Designing a nanobody against a MoaD/ThiS family protein

The target was a MoaD/ThiS family protein from Chloroflexota, a member of a family of small sulfur carriers with a ubiquitin-like fold. The binding site lay across its strands, with neighbouring loops and helices around the edge.

The target sequence, possibly one domain of the protein, was: MQVNFYADLRPLAGGKTVDLNVSAPVTARQALASITRTRPALAEKIWTASGELYDHIHVFINGRQSVFLPQGMETPVQAEDTLDVFPPVGGGSER

The starting binder, a nanobody of 112 residues, was: EVQLVESGGGLVQAGGSLRLSCVASGITIEDYALAWYRQPPGNERDWVATIIERRTRYADSVKGRFTVSRDNAKNTLYLQMNSLEPEDTATYYCWDQIHEIWGQGTLVTVSS

Modelled complex:
């Protein structure tokens, strides 16, 4: 599956798109956690110290924002699915 | 401040076409995603389409009939609606998924 990162997240991810091999169904949360596990600088922007997704990080699952899906970040994802991960939008390098 | 203003709604006969516009201000268009949702009378808001950069995704009920597009120079999102059916009657909302704001909506009524 493909996970796309936008704006300030791209250099931290090593590029726009990270390919994740998914051999069994996982949740969107598990997929994103798997990618950030090896990318500490990216993880610091996405997850709070307690391991929760920051409110200002928006995750889209096949074009739908996770907060509008019945299962949110627990939505099952498969190899053909796409995630898009956005940081907050604003002037400069604000967090 | 991010603002979204929808326009282009109206009354149309079944089989007709309309083009909706959503003008965004207060952000750089390249750094955000936009979506169309619709709320049929007496129902919940349903997802219609999303555009992220140049990639588009559509609800099954509108695939092949609706086309979402973006003009980055004008910070404008479009929804081209063809082959309209009475079931497409709804208030159509532009949604800025990054800033979590809605426009005021534009009413589309499709008569049989």
């Amino acid at each position: 599956m493909q996970v796309n990162f936008y704006a300030d997240l791209r250099p931290l991810a090593g590029g726009k798109t990270v390919d994740l091999n998914v051999s069994a169904p996982v949740t969107a949360r598990q997929a994103l956690a798997s990618i950030t596990r090896t990318r500490p600088a990216l993880a610091e922007k996405i997850w709070t110290a307690s391991g929760e997704l920051y409110d200002h990080i928006h995750v889209f699952i096949n074009g739908r924002q996770s907060v509008f899906l019945p299962q949110g970040m627990e939505t099952p994802v498969q190899a053909e699915d796409t995630l898009d991960v956005f940081p907050p939008v604003g002037g400069g390098s604000e967090r | 401040e991010v603002q979204l203003v929808e326009s282009g709604g109206g009354l149309v006969q079944a089989g007709g076409s309309l083009r909706l516009s959503c003008v965004a201000s207060g952000i750089t268009i390249e750094d955000y995603a936009l979506a169309w949702y619709r709320q049929p009378p007496g129902n919940e808001r349903d997802w219609v389409a999303t555009i992220i950069e140049r990639r588009t995704r559509y609800a099954d009920s509108v695939k092949g009939r609706f086309t979402v597009s973006r003009d980055n120079a004008k910070n404008t999102l479009y929804l081209q609606m063809n082959s309209l059916e009475p079931e497409d009657t709804a208030t159509y909302y532009c949604w800025d998924q990054i800033h979590e704001i809605w426009g005021q909506g534009t009413l589309v009524t499709v008569s049989s």

Numbering runs sequentially along each chain, with no antibody scheme. Every structure and binding effect described here came from computation, and none was measured.

At the start, the binder's CDR2 loop lay against the target's Tyr6, Phe60, Asp84 and Phe86, CDR3 reached His58 and Val89, and framework aromatics met Phe68. Each trial made one or more substitutions in the best design so far, the template, and was compared with it.

The first trial changed the binder's Glu53 to Asp, in CDR2, which was predicted to render it less potent than the template. Glutamate had rested on the target's Tyr6 and formed salt bridges with Arg10 and Lys16. Aspartate, one carbon shorter, kept only the Lys16 bridge. The lost reach probably mattered, and new packing by the binder's Ile52 and Ile98 did not make up for it.

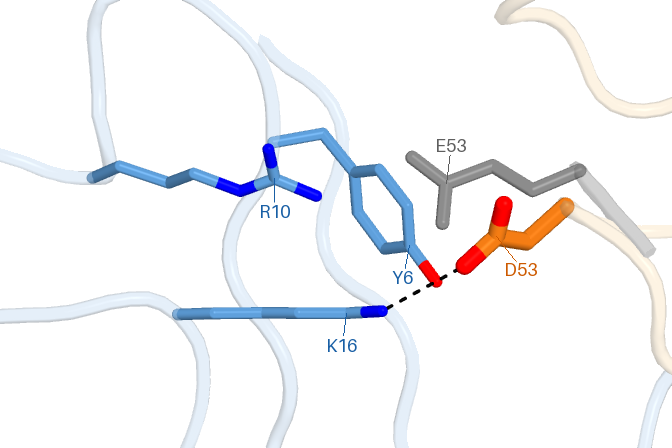
Glu53 to Asp, with the old side chain in gray, the new one in orange, and the target's Tyr6, Arg10 and Lys16 in blue. Throughout, dashed lines are the polar contacts of just the one model drawn; the text counts only contacts that most of the models share.

Next door in CDR2, Ile52 to Trp weakened predicted binding greatly. Isoleucine had fitted among the target's Tyr6, Phe60, Asp84 and Phe86, a largely aromatic patch well suited to a hydrophobic side chain. With tryptophan, the complex could not be modelled reliably, so its contacts were unknown. The double ring may simply have been too large.

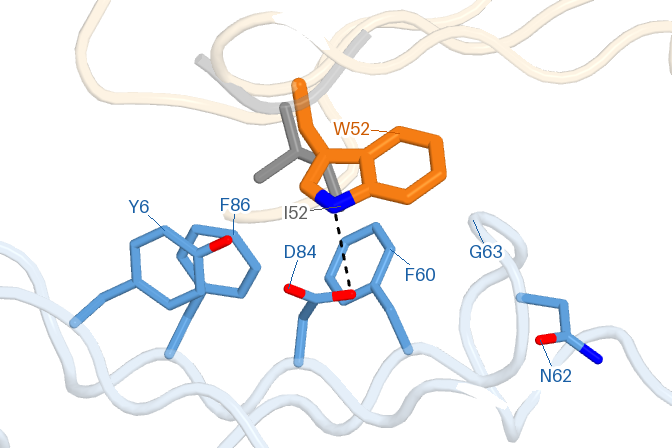
Ile52 to Trp beside the target's Tyr6, Phe60, Asp84 and Phe86.

Swapping Ile98 to Leu, His99 to Phe and Glu100 to Lys, all in CDR3, left a weaker binder in the prediction. In the template, Ile98 touched the target's Phe86 and Val89, His99 touched Val89, and Glu100 hydrogen-bonded to His58. The variant had no dependable placement on the target, and the loss could not be assigned to any one substitution.

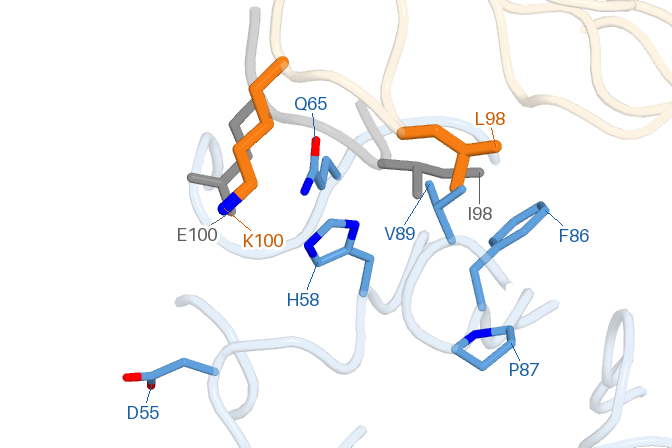
Ile98 to Leu and Glu100 to Lys near the target's His58, Phe86 and Val89.

Glu53 to Lys in the binder was expected to leave affinity about intact, and the template stayed. Reversing the charge removed both salt bridges and put a positive group near the target's Arg10, while the binder's Arg57 lost its hydrogen bond to the target's Asn62. Yet lysine still lay against Tyr6, which aspartate had not. This suggested that a chain long enough to reach that ring mattered more than its charge.

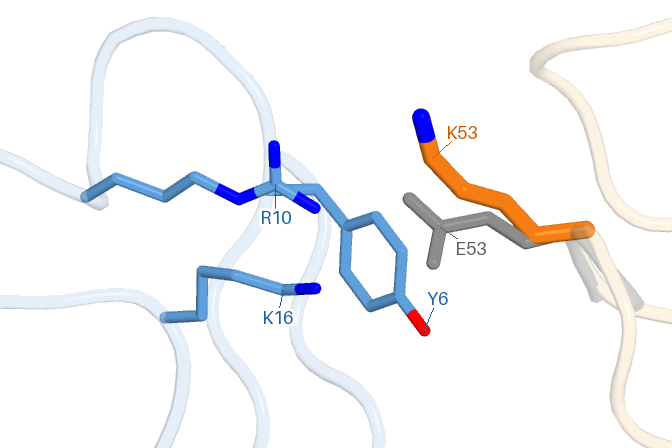
Glu53 to Lys with the target's Tyr6, Arg10 and Lys16.

The next trial combined Ile52 to Met in CDR2 with Trp95 to Glu and Ile98 to Leu in CDR3. The predicted consequence was much weaker binding. The original residues had covered the target's patch around Phe60, its Phe68, and its Phe86 and Val89, respectively. No trustworthy arrangement emerged for the variant. A charge would be a poor partner for Phe68, but that substitution was not tested alone.

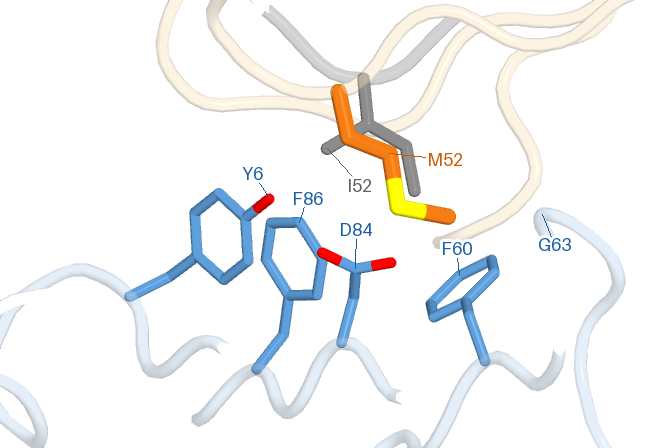
Ile52 to Met among the target's Tyr6, Phe60, Asp84 and Phe86.

Arg57 to Tyr, in CDR2, was predicted to make the binder more potent. Arginine had touched and hydrogen-bonded to the target's Asn62. Tyrosine lay across both Asn62 and Gly63 and hydrogen-bonded to Asp84, although the binder's Ala33 lost contact with the target's Phe86. Glycine leaves its backbone exposed, so a flat ring plausibly covered this loop better than a flexible chain. This design became the template.

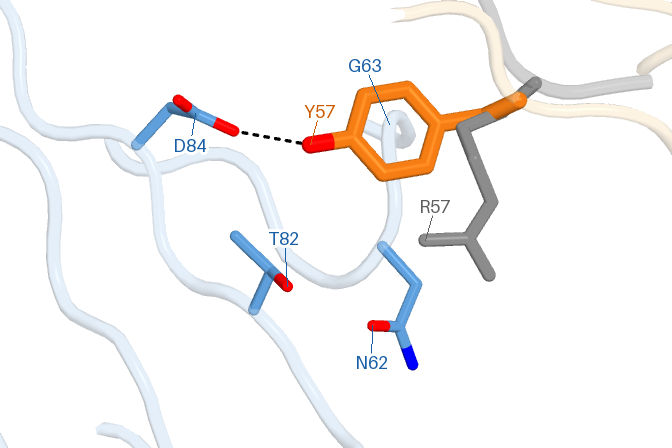
Arg57 to Tyr beside the target's Asn62, Gly63 and Asp84.

Within CDR2, Thr50 to Leu, Ile52 to Leu and Arg55 to Lys together weakened computed binding sharply. Thr50 had hydrogen-bonded to the backbone of the target's Gly63, and Ile52 had occupied the aromatic patch. Arg55, though close to the target's like-charged Lys16, had hydrogen-bonded to Tyr6 and formed a salt bridge with Asp84. The variant's position on the target was too uncertain to read. Leucine lacks threonine's hydroxyl and lysine offers fewer hydrogen bonds than arginine, so either change might have contributed.

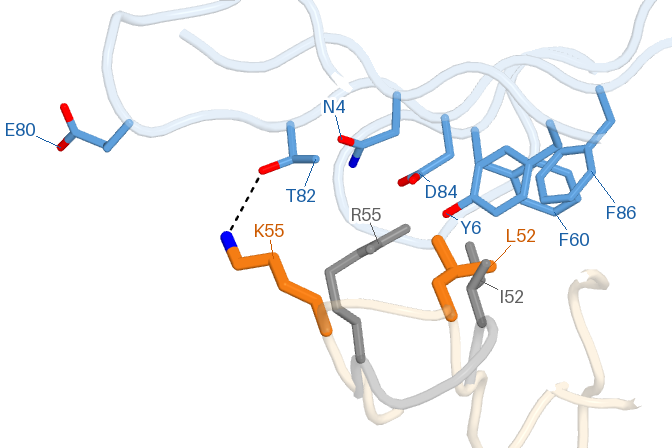
Ile52 to Leu and Arg55 to Lys near the target's Tyr6, Phe60, Asp84 and Phe86.

Swapping the binder's Tyr57 to Phe gave a roughly equal binder in the prediction, so tyrosine stayed. The ring still covered the target's Asn62 and Gly63, the hydrogen bond to Asp84 disappeared, and the binder's Ala33 regained the target's Phe86. The earlier gain therefore seemed to owe more to the ring than to its hydroxyl.

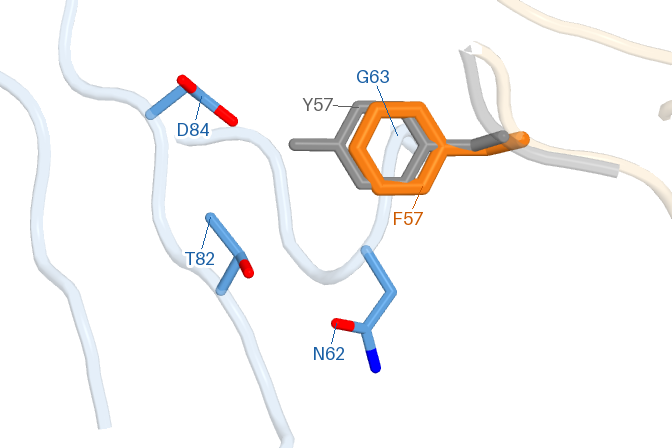
Tyr57 to Phe beside the target's Asn62, Gly63 and Asp84.

Thr28 to Ile, in the binder's CDR1, was expected to leave affinity much as it was. Neither side chain made lasting contact with the target, so the added hydrophobic surface had nothing there to cover. The template was unchanged.

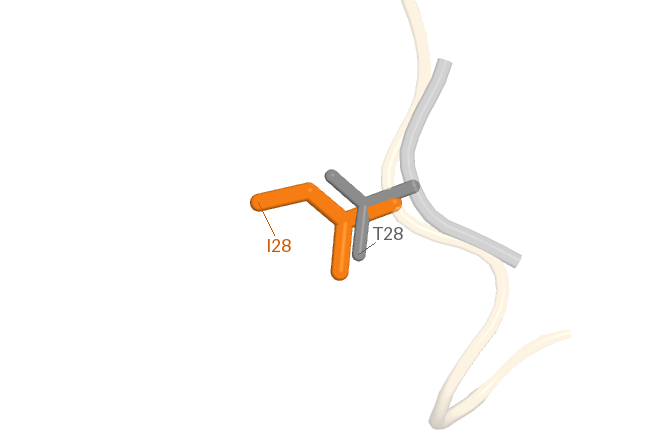
Thr28 to Ile, with no target residue near enough to be drawn.

Also in CDR1 came Ala33 to Met, and the computed consequence was weakened binding. Alanine had touched the target's Phe60, and methionine added Gly63 and Phe86. However, the binder's Ile52 lost its own contact with Phe60. The longer side chain apparently crowded a neighbour, so touching more of the target did not mean fitting it better.

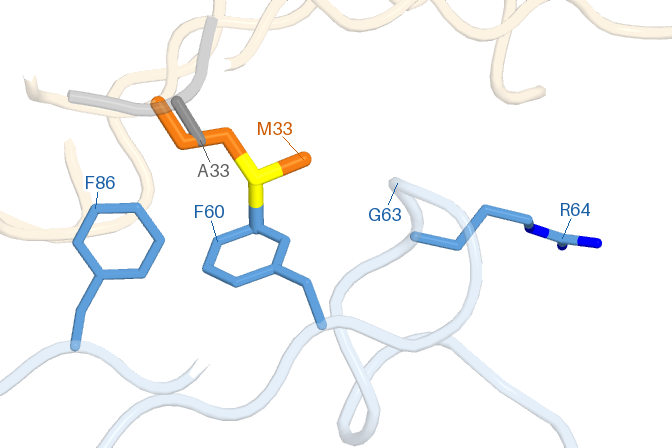
Ala33 to Met against the target's Phe60, Gly63 and Phe86.

Tyr32 to Phe and Ala33 to Pro in CDR1, with Thr50 to Ile in CDR2, were predicted to render the binder less potent. Phe32 reached the target's Val89, where tyrosine had made no steady contact. Pro33 added the target's Phe86, and Ile50 added Phe60. Against that, the hydrogen bond from position 50 to the target's Gly63 backbone vanished, and the binder's Ile52 came away from Tyr6. Those losses may have outweighed the new packing, though the substitutions could not be judged separately.

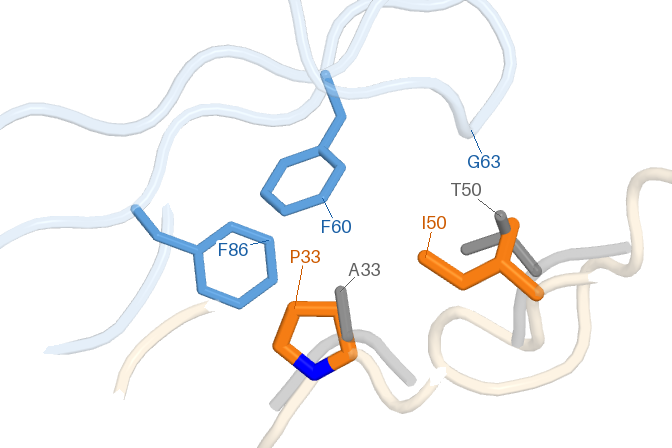
Ala33 to Pro and Thr50 to Ile near the target's Phe60, Gly63 and Phe86.

Back in CDR2, Glu53 to Gln left predicted binding about as it was, and glutamate stayed. Glutamine gave up the salt bridges to the target's Arg10 and Lys16 but still rested on Tyr6. Like lysine, it pointed to length as the useful property here, perhaps because water competes well for exposed charges.

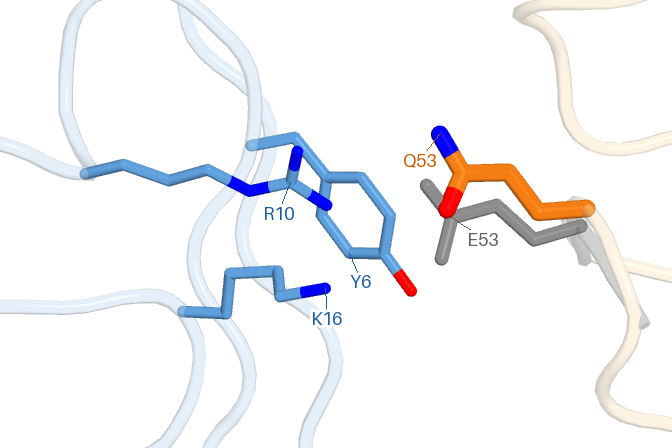
Glu53 to Gln with the target's Tyr6, Arg10 and Lys16.

Swapping Thr28 to Ile, Ile52 to Leu and Gln97 to Val, one in each CDR, left a far stronger binder in the prediction. Ile28 remained away from the target, and Leu52 met the same target residues as isoleucine had. Gln97 had hydrogen-bonded to the target's His58 and touched His58, Phe60 and Phe86, whereas valine packed against His58, Phe60 and Gln65. Elsewhere, the binder's Tyr32, Ala33 and Thr50 gained contact with the target's Val89, Phe86 and Phe60, respectively.

Since Thr28 to Ile had done little alone, the likelier source was a snugger hydrophobic fit from Leu52, Val97 or both. Leu52 had also been in the earlier set with Leu50 and Lys55, so it was evidently not harmful in every setting. All three substitutions entered the template.

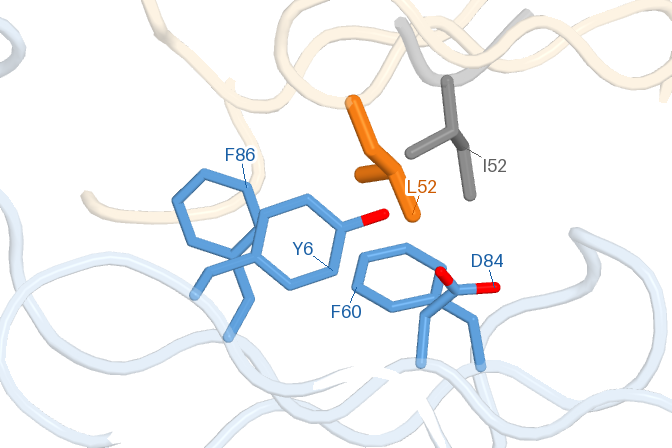
Ile52 to Leu among the target's Tyr6, Phe60, Asp84 and Phe86.

Ile28 to Asn, Ala33 to Val and Glu53 to Gln in the binder were together expected to lower affinity greatly. Position 28 still made no steady contact. Val33 touched the target's Phe60 as well as Phe86, and the binder's Ile98 gained His58. Gln53 kept the target's Tyr6 but lost Phe86 and the Arg10 salt bridge. Glutamine had been tolerated on the earlier template, so crowding at position 33 was a reasonable suspect, but the contacts did not fully explain so large a drop.

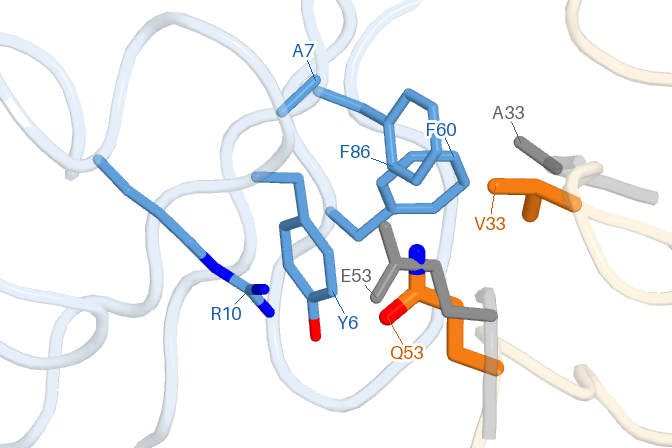
Glu53 to Gln and Ala33 to Val near the target's Tyr6, Arg10, Phe60 and Phe86.

Another trial combined Ile28 to Val, Thr50 to Val and Tyr57 to Phe, and the predicted consequence was greatly weakened binding. Val28 stayed clear of the target. Val50 kept touching the target's Gly63 but lost the backbone hydrogen bond and Phe60, while Phe57 lost Asp84 altogether. More widely, the binder's Leu52 left the target's Tyr6, Arg55 lost a hydrogen bond to Asn4, and Trp102 left Phe68. Valine is nearly threonine's shape, so the missing hydroxyl at position 50 may have unsettled the interface, perhaps compounded by the one missing at 57.

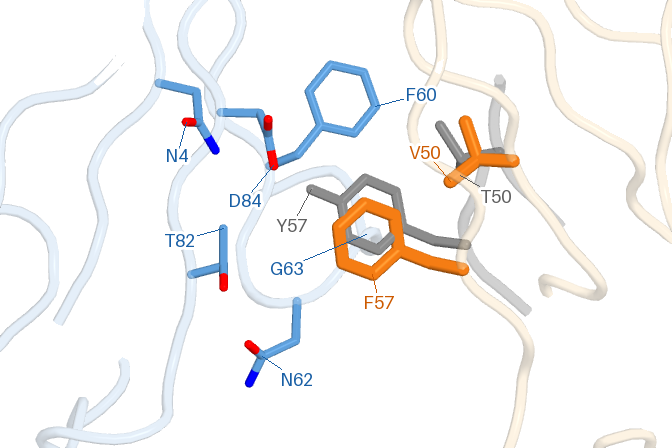
Tyr57 to Phe and Thr50 to Val near the target's Phe60, Asn62, Gly63 and Asp84.

Tyr32 to Gly, in CDR1, was predicted to render the binder more potent than the template. Tyrosine had leaned on the target's Val89, whereas glycine only grazed Phe86. The contacts did not explain the gain, though removing the ring may have relieved crowding or let the loop settle differently. The substitution was kept.

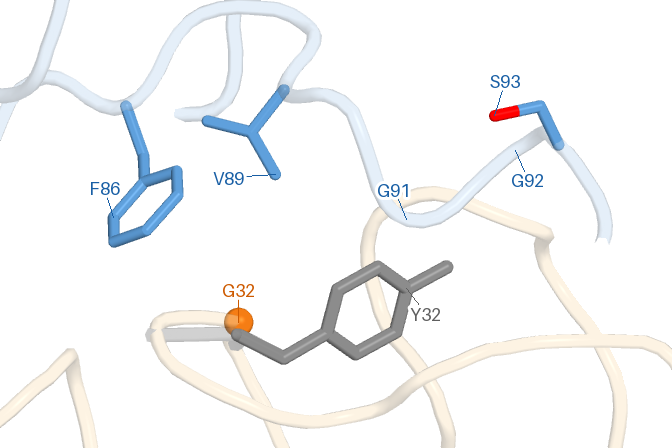
Tyr32 to Gly near the target's Phe86 and Val89.

That design was the best overall, with a confidently modelled interface and far stronger predicted binding than the start. It carried Thr28 to Ile, Tyr32 to Gly, Ile52 to Leu, Arg57 to Tyr and Gln97 to Val.

Its sequence was: EVQLVESGGGLVQAGGSLRLSCVASGIIIEDGALAWYRQPPGNERDWVATILERRTYYADSVKGRFTVSRDNAKNTLYLQMNSLEPEDTATYYCWDVIHEIWGQGTLVTVSS

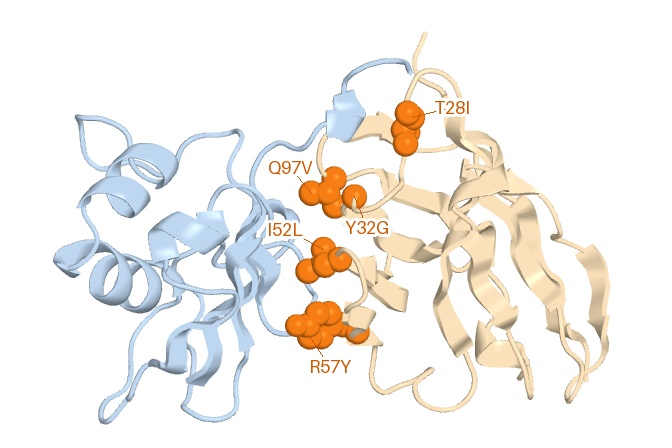
The whole final complex, with the target in pale blue, the binder in pale orange and the side chains that differ from the start as orange spheres.

For this target, the predictions favored closely fitted hydrophobic side chains over the patch formed by Tyr6, Phe60 and Phe86. In the binder, that meant leucine at 52, valine at 97 and isoleucine at 98, with small residues beside them, glycine at 32 and alanine at 33. The binder's Tyr37, Trp95 and Trp102 covered the target's Phe68, and Trp47 met Gly63 and Arg64, although none of these was varied alone.

Around that core, the predictions favored an aromatic ring at binder position 57 over the target's Asn62 and Gly63, and a side chain at 53 long enough to reach Tyr6, with charge secondary. The best design also kept Thr50 hydrogen-bonded to the target's Gly63 backbone and Arg55 paired with Asp84, and every set that replaced either was predicted to bind more weakly. The changes to avoid were a bulky ring at 52, a larger side chain at 33, a short one at 53 and, less certainly, the loss of the hydroxyl at 50.